Variants of a minibinder against a Claviceps lipid transfer protein

The target was the phosphatidylglycerol/phosphatidylinositol transfer protein from Claviceps.

Target sequence: MKISTILSALTVMGTVNPVRAVNAKNIVFNIEGCPDSAPVCIFQLGQKASLEVSFKTISTFTSTHLTMSGRYGPTRVPIPLIPTEACDTWGLQCPSEAGAQQTLKIEVPIPRKGWLRGQFELQMKLYDGKRDLLLCKTFPVEI

Starting binder sequence: GELEEIEIFIIAGVGSPEEALRKMREWARENGYDPDVDWADVQIPVLRMEPNRFVIILRRPKRQ

Here is the predicted structure of the unmutated complex.
Amino acid sequence: MKISTILSALTVMGTVNPVRAVNAKNIVFNIEGCPDSAPVCIFQLGQKASLEVSFKTISTFTSTHLTMSGRYGPTRVPIPLIPTEACDTWGLQCPSEAGAQQTLKIEVPIPRKGWLRGQFELQMKLYDGKRDLLLCKTFPVEI
Amino acid sequence: GELEEIEIFIIAGVGSPEEALRKMREWARENGYDPDVDWADVQIPVLRMEPNRFVIILRRPKRQ
Repeated sequence: MKISTILSALTVMGTVNPVRAVNAKNIVFNIEGCPDSAPVCIFQLGQKASLEVSFKTISTFTSTHLTMSGRYGPTRVPIPLIPTEACDTWGLQCPSEAGAQQTLKIEVPIPRKGWLRGQFELQMKLYDGKRDLLLCKTFPVEI
Repeated sequence: GELEEIEIFIIAGVGSPEEALRKMREWARENGYDPDVDWADVQIPVLRMEPNRFVIILRRPKRQ
């Protein structure tokens, strides 16, 4: 019974984390003040967090849809970007040819609100206009 | 329990807090909210971060 339970848990974990379709390569995240070796990105209230993503496209696209969200324990915290189109506004050059080098930049001001303190899991997703995922990054943050 | 709904809007390409609020309300209607009802008595602080960039934080009790 214990071995079967462990196998079932491992199977569920494996199916929860399938290989994602990603239409970008050479993805480099540069988060100001958060080196890649850091287990958690630490931000201060009142700080401007700079998230920059460089990547090479695999397919063509003419438009995009950029989303951001946070998780604080069981609570999802939506972070709507307006506009969601990353062409020009968030640094992408569109239309993009396959193999083009792209840079996405989001500056996120952290308000001086004490209730923002805590540990969050931030998730950023970029889709093309065909709703195919170009990239997805999840990273832990402490404020 | 049932605490609060929190949204953090990052709005670019507008030059005033009034325009930022207008864009946020447009988003709300497109996303299944009625800002004239759902946000009628909610204070909505608007933070200017750059000449053309605003952050709006909406923090309200969850609807029953």

All structures and outcomes here were predicted by computer, and none was confirmed by experiment.

1. The first variant combined I8W and K23V, with the starting design as the incumbent. I8, in the binder's first strand, lay against target V77 and I79 and made a backbone hydrogen bond with P78, while K23, in the binder's helix, only grazed target I82. The modelled interface deteriorated, and the binder could no longer be placed with confidence. Tryptophan may have been too bulky for the paired strand, although the two mutations were not tested separately.

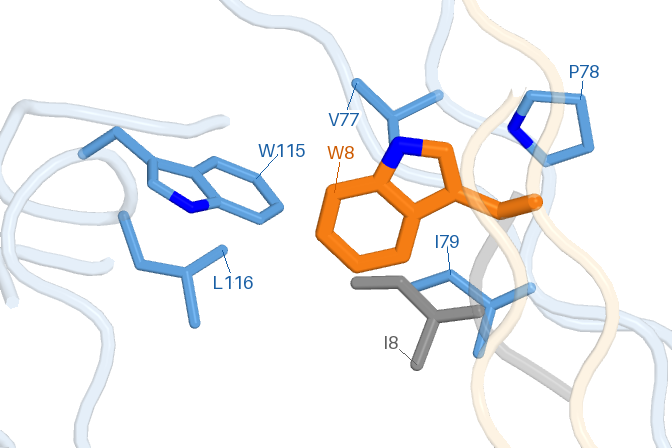
I8W overlaid on the incumbent's pose near target V77, P78 and I79, with the old side chain in gray, the new one in orange and target residues in blue. Dashes in these pictures mark polar contacts in a single prediction; the text goes by what most predictions agree on, which may be fewer bonds.

2. I8R changed only the isoleucine that rested on target V77 and I79. It was predicted to be deleterious, and no reliable binding arrangement emerged. A charged side chain probably suited this nonpolar patch poorly, since it would have to shed water with little in return.

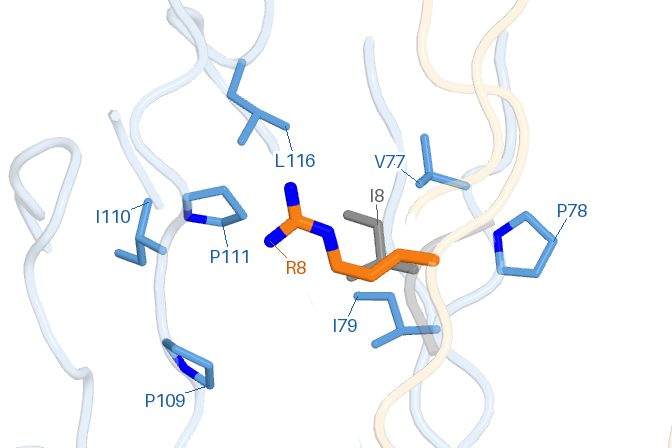
I8R overlaid on the incumbent's pose near target V77, I79, P111 and L116.

3. I6V shortened a first-strand side chain that touched target W115. The mutation was predicted to be neutral, and the incumbent stayed. Valine still reached W115, so the extra carbon of isoleucine apparently contributed little.

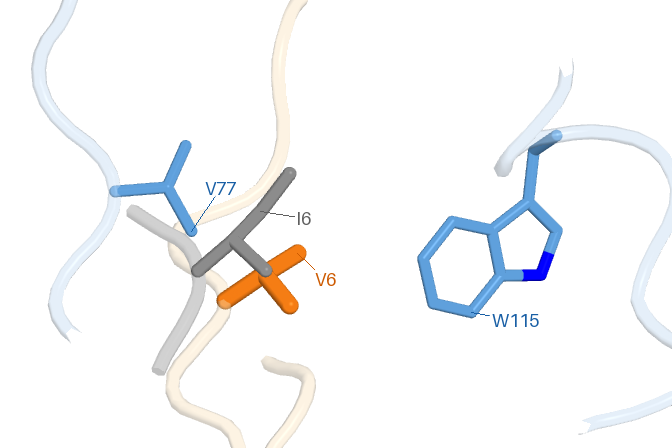
I6V beside target V77 and W115.

4. E7M replaced a first-strand glutamate that leaned on target P78. Computed binding went up sharply, and this variant became the incumbent. Methionine touched the same proline, while binder F9 lost its contact with target I82. The likely gain was a better chemical match: a proline ring offers nothing to a negative charge but is a good surface for a flexible, nonpolar side chain.

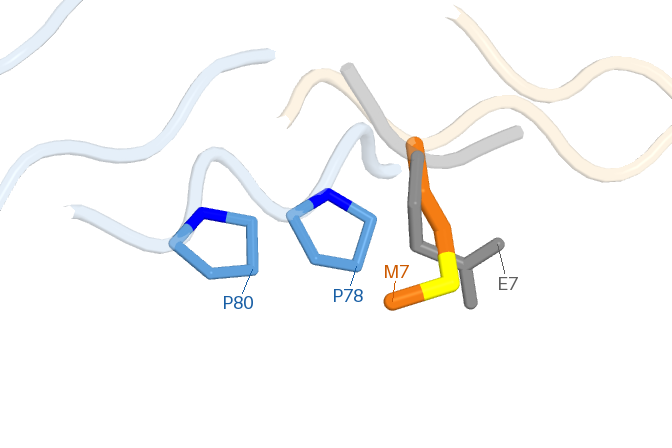
E7M beside target P78 and P80.

5. I8K and L47D put charges into two binder strands. I8 had contacted target V77 and I79, and L47, in the second strand, had covered target P109 and P111. The variant was a much poorer predicted binder, with no dependable placement on the target. Both charges would have faced nonpolar surfaces, so either could have been responsible, though the result echoed I8R.

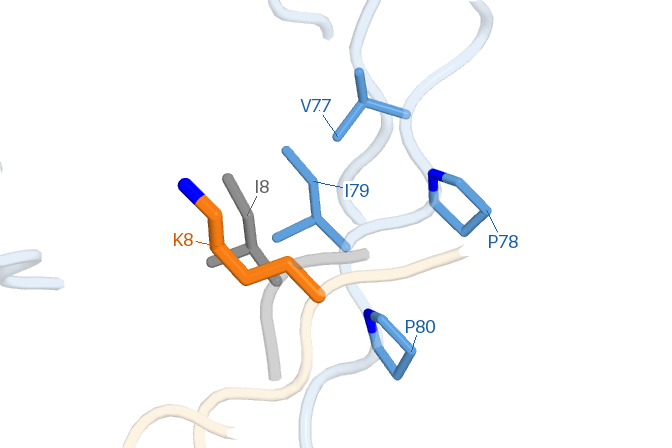
I8K overlaid on the incumbent's pose along target V77, P78, I79 and P80.

6. F9I exchanged the first-strand aromatic ring on target P80 for a branched aliphatic group. The modelled interface deteriorated severely. Isoleucine touched both P80 and I82, and binder M7 also reached P80, but binder M49 lost target E107 and V108. These contacts did not readily explain so large a decline, although a flat ring may fit against proline better than a branched chain does.

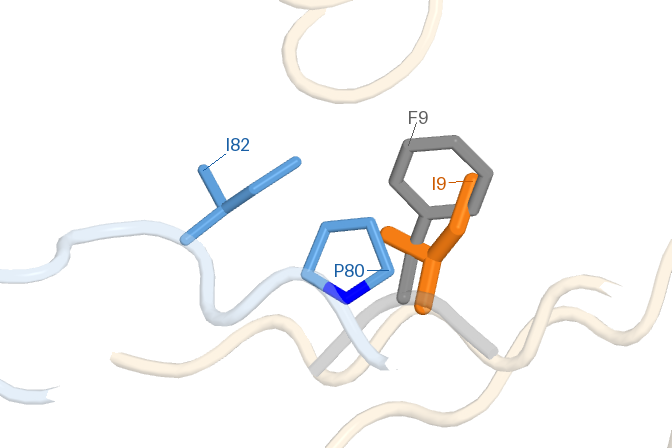
F9I beside target P80 and I82.

7. L47G removed the second-strand side chain that lay over target P109 and P111. It was predicted to be tolerated and was not carried forward. Glycine scarcely reached either proline. Binder I8 and I57 picked up target L116, binder I6 and R59 stopped packing against target W115, and R59 instead hydrogen-bonded to that residue's backbone. This rearrangement may have offset the missing leucine.

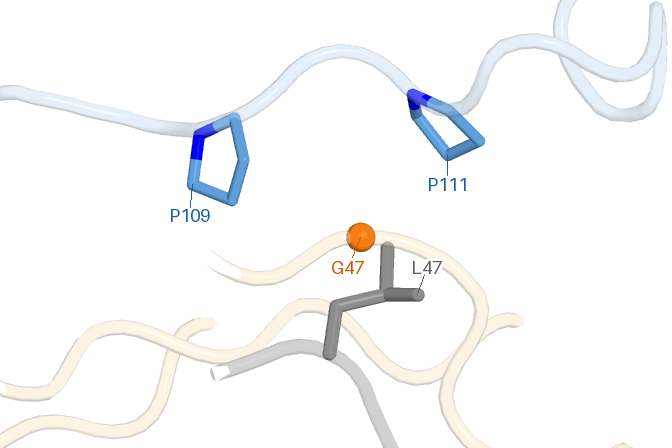
L47G near target P109 and P111.

8. I10L altered the branching of a first-strand residue that sat among target I79, L81, W90 and V108 and formed backbone hydrogen bonds with P80 and I82. Computed binding was essentially unchanged, so isoleucine was retained. Leucine kept all of these interactions except the one with W90, and binder M49 lost target V108. The site seemed to accept a second nonpolar shape of the same size.

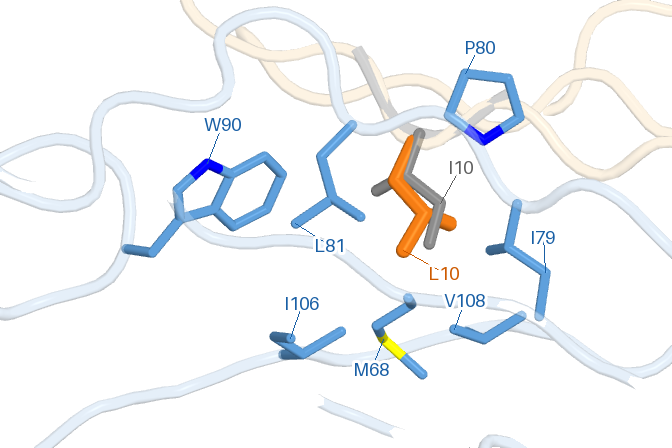
I10L among target I79, L81, W90 and V108.

9. I8Y and I11D both fell in the binder's first strand, where I8 had met target V77 and I79 and I11 had met target I82. Together they were predicted to be highly damaging, and the binder's position became uncertain. A large ring at position 8, a charge next to I82, or both could have disrupted the backbone pairing. Aspartate is also generally a poor strand former.

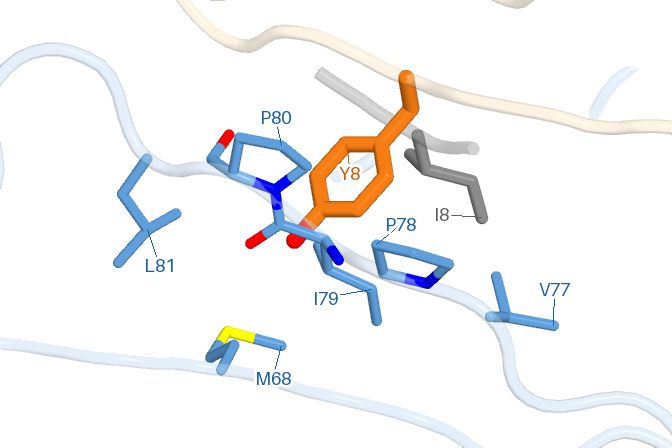
I8Y overlaid on the incumbent's pose near target M68, V77, P78 and I79.

10. I8V and A12F made one first-strand side chain smaller and another larger. I8 had touched target V77 and I79, while A12 had touched target W90 and hydrogen-bonded to the I82 backbone. Computed binding went down. Both positions kept their backbone bonds and phenylalanine stayed on W90, but valine no longer reached V77. Binder I10 lost W90 and binder M49 lost target E107 and V108, while binder R53 gained a salt bridge to E107. Looser packing at position 8 and crowding near W90 were both plausible causes.

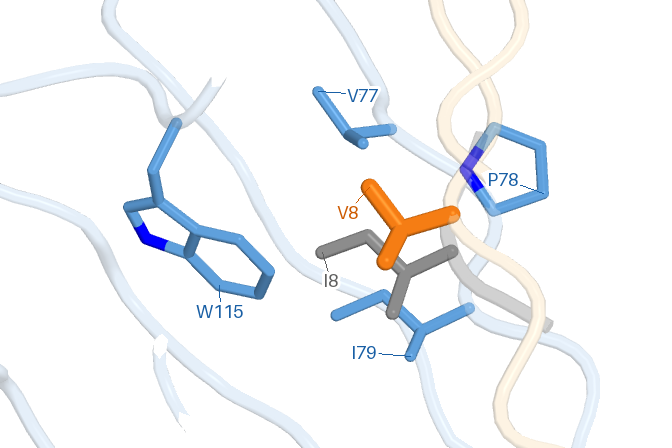
I8V beside target V77, P78, I79 and W115.

11. I8L and A12E changed the same two residues, the isoleucine on target V77 and I79 and the alanine on target W90. The pair was predicted to be neutral and was not kept. With the backbone bonds intact, leucine touched target I79 and P111, and glutamate touched T89 and W90. Binder R53 traded W90 for a salt bridge with target E107, and binder M49 again lost E107 and V108. Leucine probably preserved enough nonpolar bulk, although opposing effects of the two mutations could have cancelled.

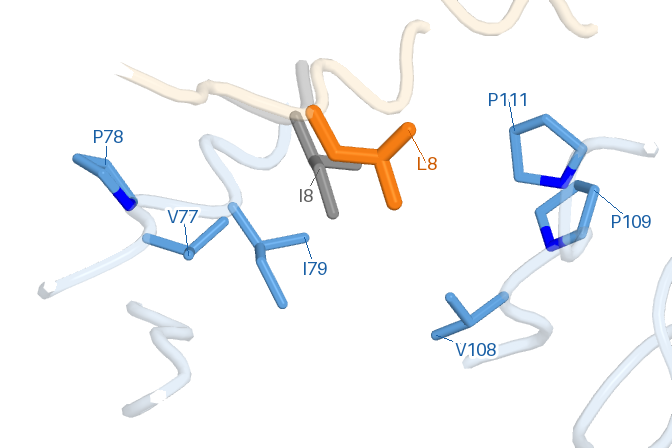
I8L among target V77, P78, I79 and P111.

12. M24Y and L47A changed a helix residue that brushed target I82 and the second-strand leucine on target P109 and P111. The result was a poorer predicted binder. Neither new residue made a consistent contact with the target, though binder M7 gained P80. Because glycine had been tolerated at position 47, the tyrosine was a reasonable suspect, perhaps through the binder's own packing, but no variant isolated it.

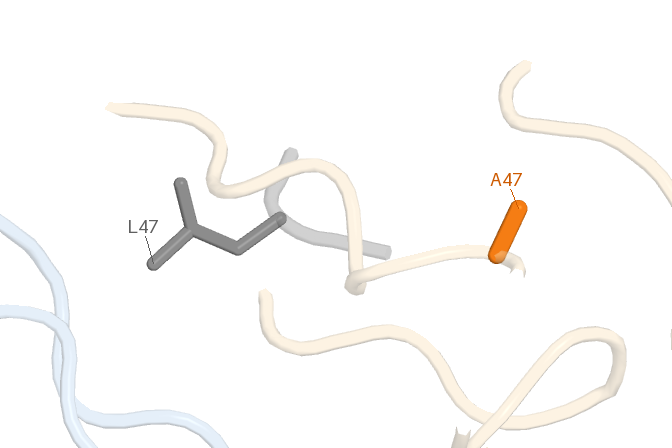
L47A with the earlier binder overlaid on the variant's pose and no target residue near enough to draw.

13. F9V put a small branched side chain in place of the first-strand ring on target P80. It was predicted to be deleterious, though less so than F9I. Valine contacted both P80 and I82, so the contacts again failed to account for the decline. Taken together, the two variants suggested a preference for phenylalanine's broad face over side chains that branch close to the backbone.

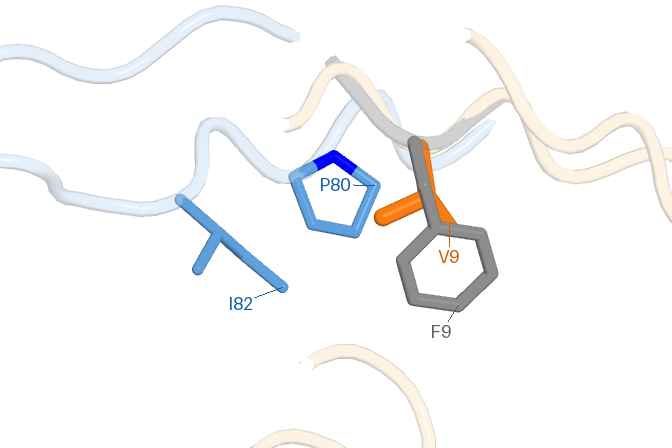
F9V beside target P80 and I82.

14. I10K introduced lysine where the binder's isoleucine nestled among target I79, L81, W90 and V108. Computed binding went down steeply, and no well-defined complex was obtained. Since leucine had been accepted here, the probable cause was the cost of burying a charge in a hydrophobic site.

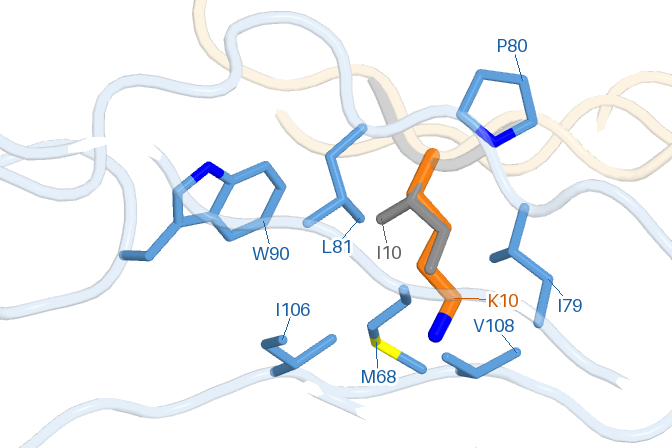
I10K overlaid on the incumbent's pose among target I79, L81, W90 and V108.

15. R53F replaced a third-strand arginine that lay against target W90 and hydrogen-bonded to the T89 backbone. The modelled interface improved, and R53F joined E7M in the incumbent. Phenylalanine settled on target V108 and P109. Binder M49 moved from target E107 and V108 to P111, binder E50 gained target P109, and binder I10 lost W90. Covering a nonpolar patch with a ring appeared to be worth more than the arginine's hydrogen bond.

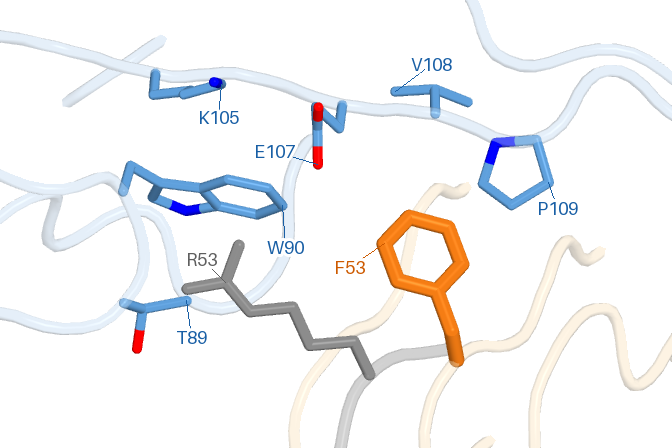
R53F among target T89, W90, V108 and P109.

16. E5I and I6V changed neighbors early in the first strand. E5 had no stable partner on the target, and I6 by then rested on target V77. The pair was predicted to be advantageous, and both mutations entered the incumbent. I5 reached target L116, while V6 only skimmed V77 and P78. Binder M7, I8 and F9 gained target P80, L116 and I82, respectively. The earlier neutrality of I6V hinted that exchanging glutamate for a nonpolar strand former mattered more, but E5I was never tested alone.

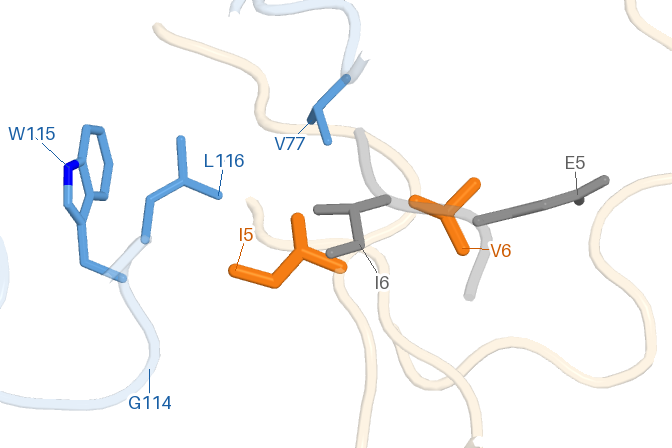
E5I and I6V near target V77, G114, W115 and L116.

17. E50D shortened a second-strand glutamate that formed a salt bridge with target K48 and touched P109. Computed binding held about level, and the incumbent remained. Aspartate lost the bridge and made only glancing contact with P109, and binder I5 came away from target L116. The salt bridge probably added little, as is common for ion pairs exposed to water.

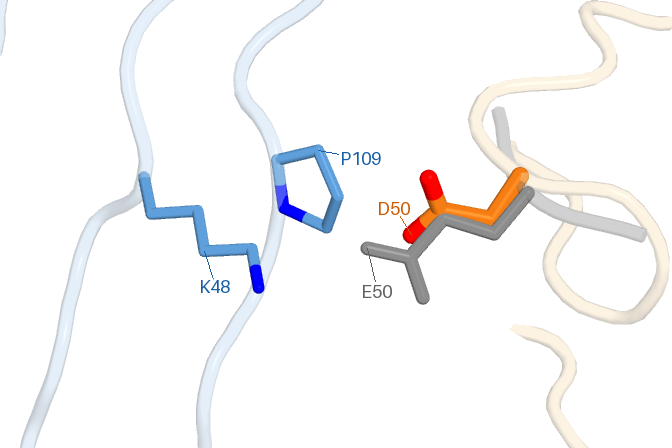
E50D near target K48 and P109.

18. V55Y enlarged a third-strand residue that contacted target P111 and W115. It was predicted to be tolerated but did not displace the incumbent. Tyrosine lay against target P109, P111 and L116 and hydrogen-bonded to the P109 backbone. Binder L47 gained W115, whereas binder I5 lost L116 and binder F53 lost target W90. The gains and losses may simply have balanced.

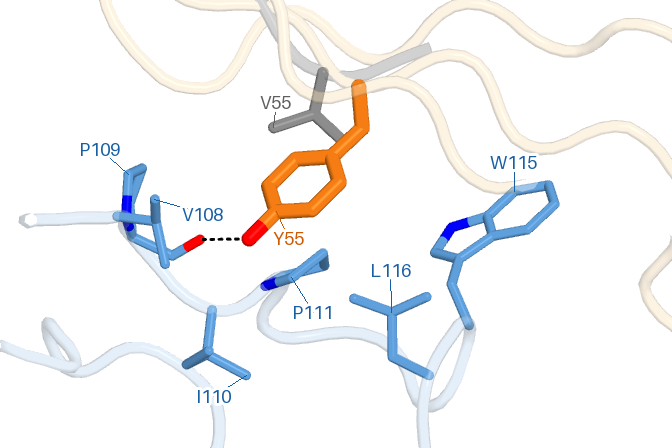
V55Y among target P109, P111, W115 and L116.

The best design overall carried E5I, I6V, E7M and R53F. It was a far better predicted binder than the start, and its interface was modelled with confidence.

Final binder sequence: GELEIVMIFIIAGVGSPEEALRKMREWARENGYDPDVDWADVQIPVLRMEPNFFVIILRRPKRQ

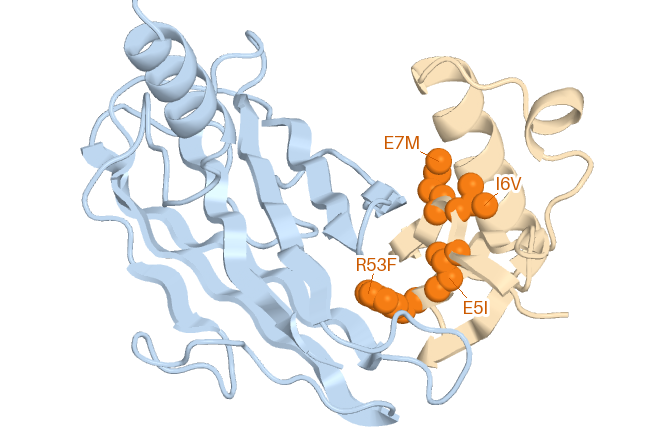
The final complex, with the target in pale blue, the binder in pale orange and the side chains that differ from the start as orange spheres.

The predictions favored a binder whose first strand paired with the target backbone at P78, P80 and I82, through binder positions 8, 10 and 12, and presented mostly nonpolar side chains. Positions 8 and 10 suited medium-sized aliphatic residues, isoleucine or leucine, against target I79 and its neighbors. Position 7 strongly favored methionine over glutamate beside target P78, and position 9 favored phenylalanine on target P80. Binder I11 and W27 covered target I82, though neither was tested alone, and isoleucine at position 5 helped when paired with valine at position 6.

On the adjoining surface, the predictions favored phenylalanine over arginine at binder position 53, against target V108 and P109. Binder L47, M49, V55 and I57 extended the nonpolar cover over target P109, P111 and W115, with some latitude at positions 47 and 55, and the salt bridge from binder E50 was dispensable. The clearest things to avoid were a positive charge at position 8 or 10 and isoleucine or valine at position 9. Large aromatic residues at position 8 and aspartate at position 11 or 47 also looked unfavorable, but that evidence came only from paired mutations.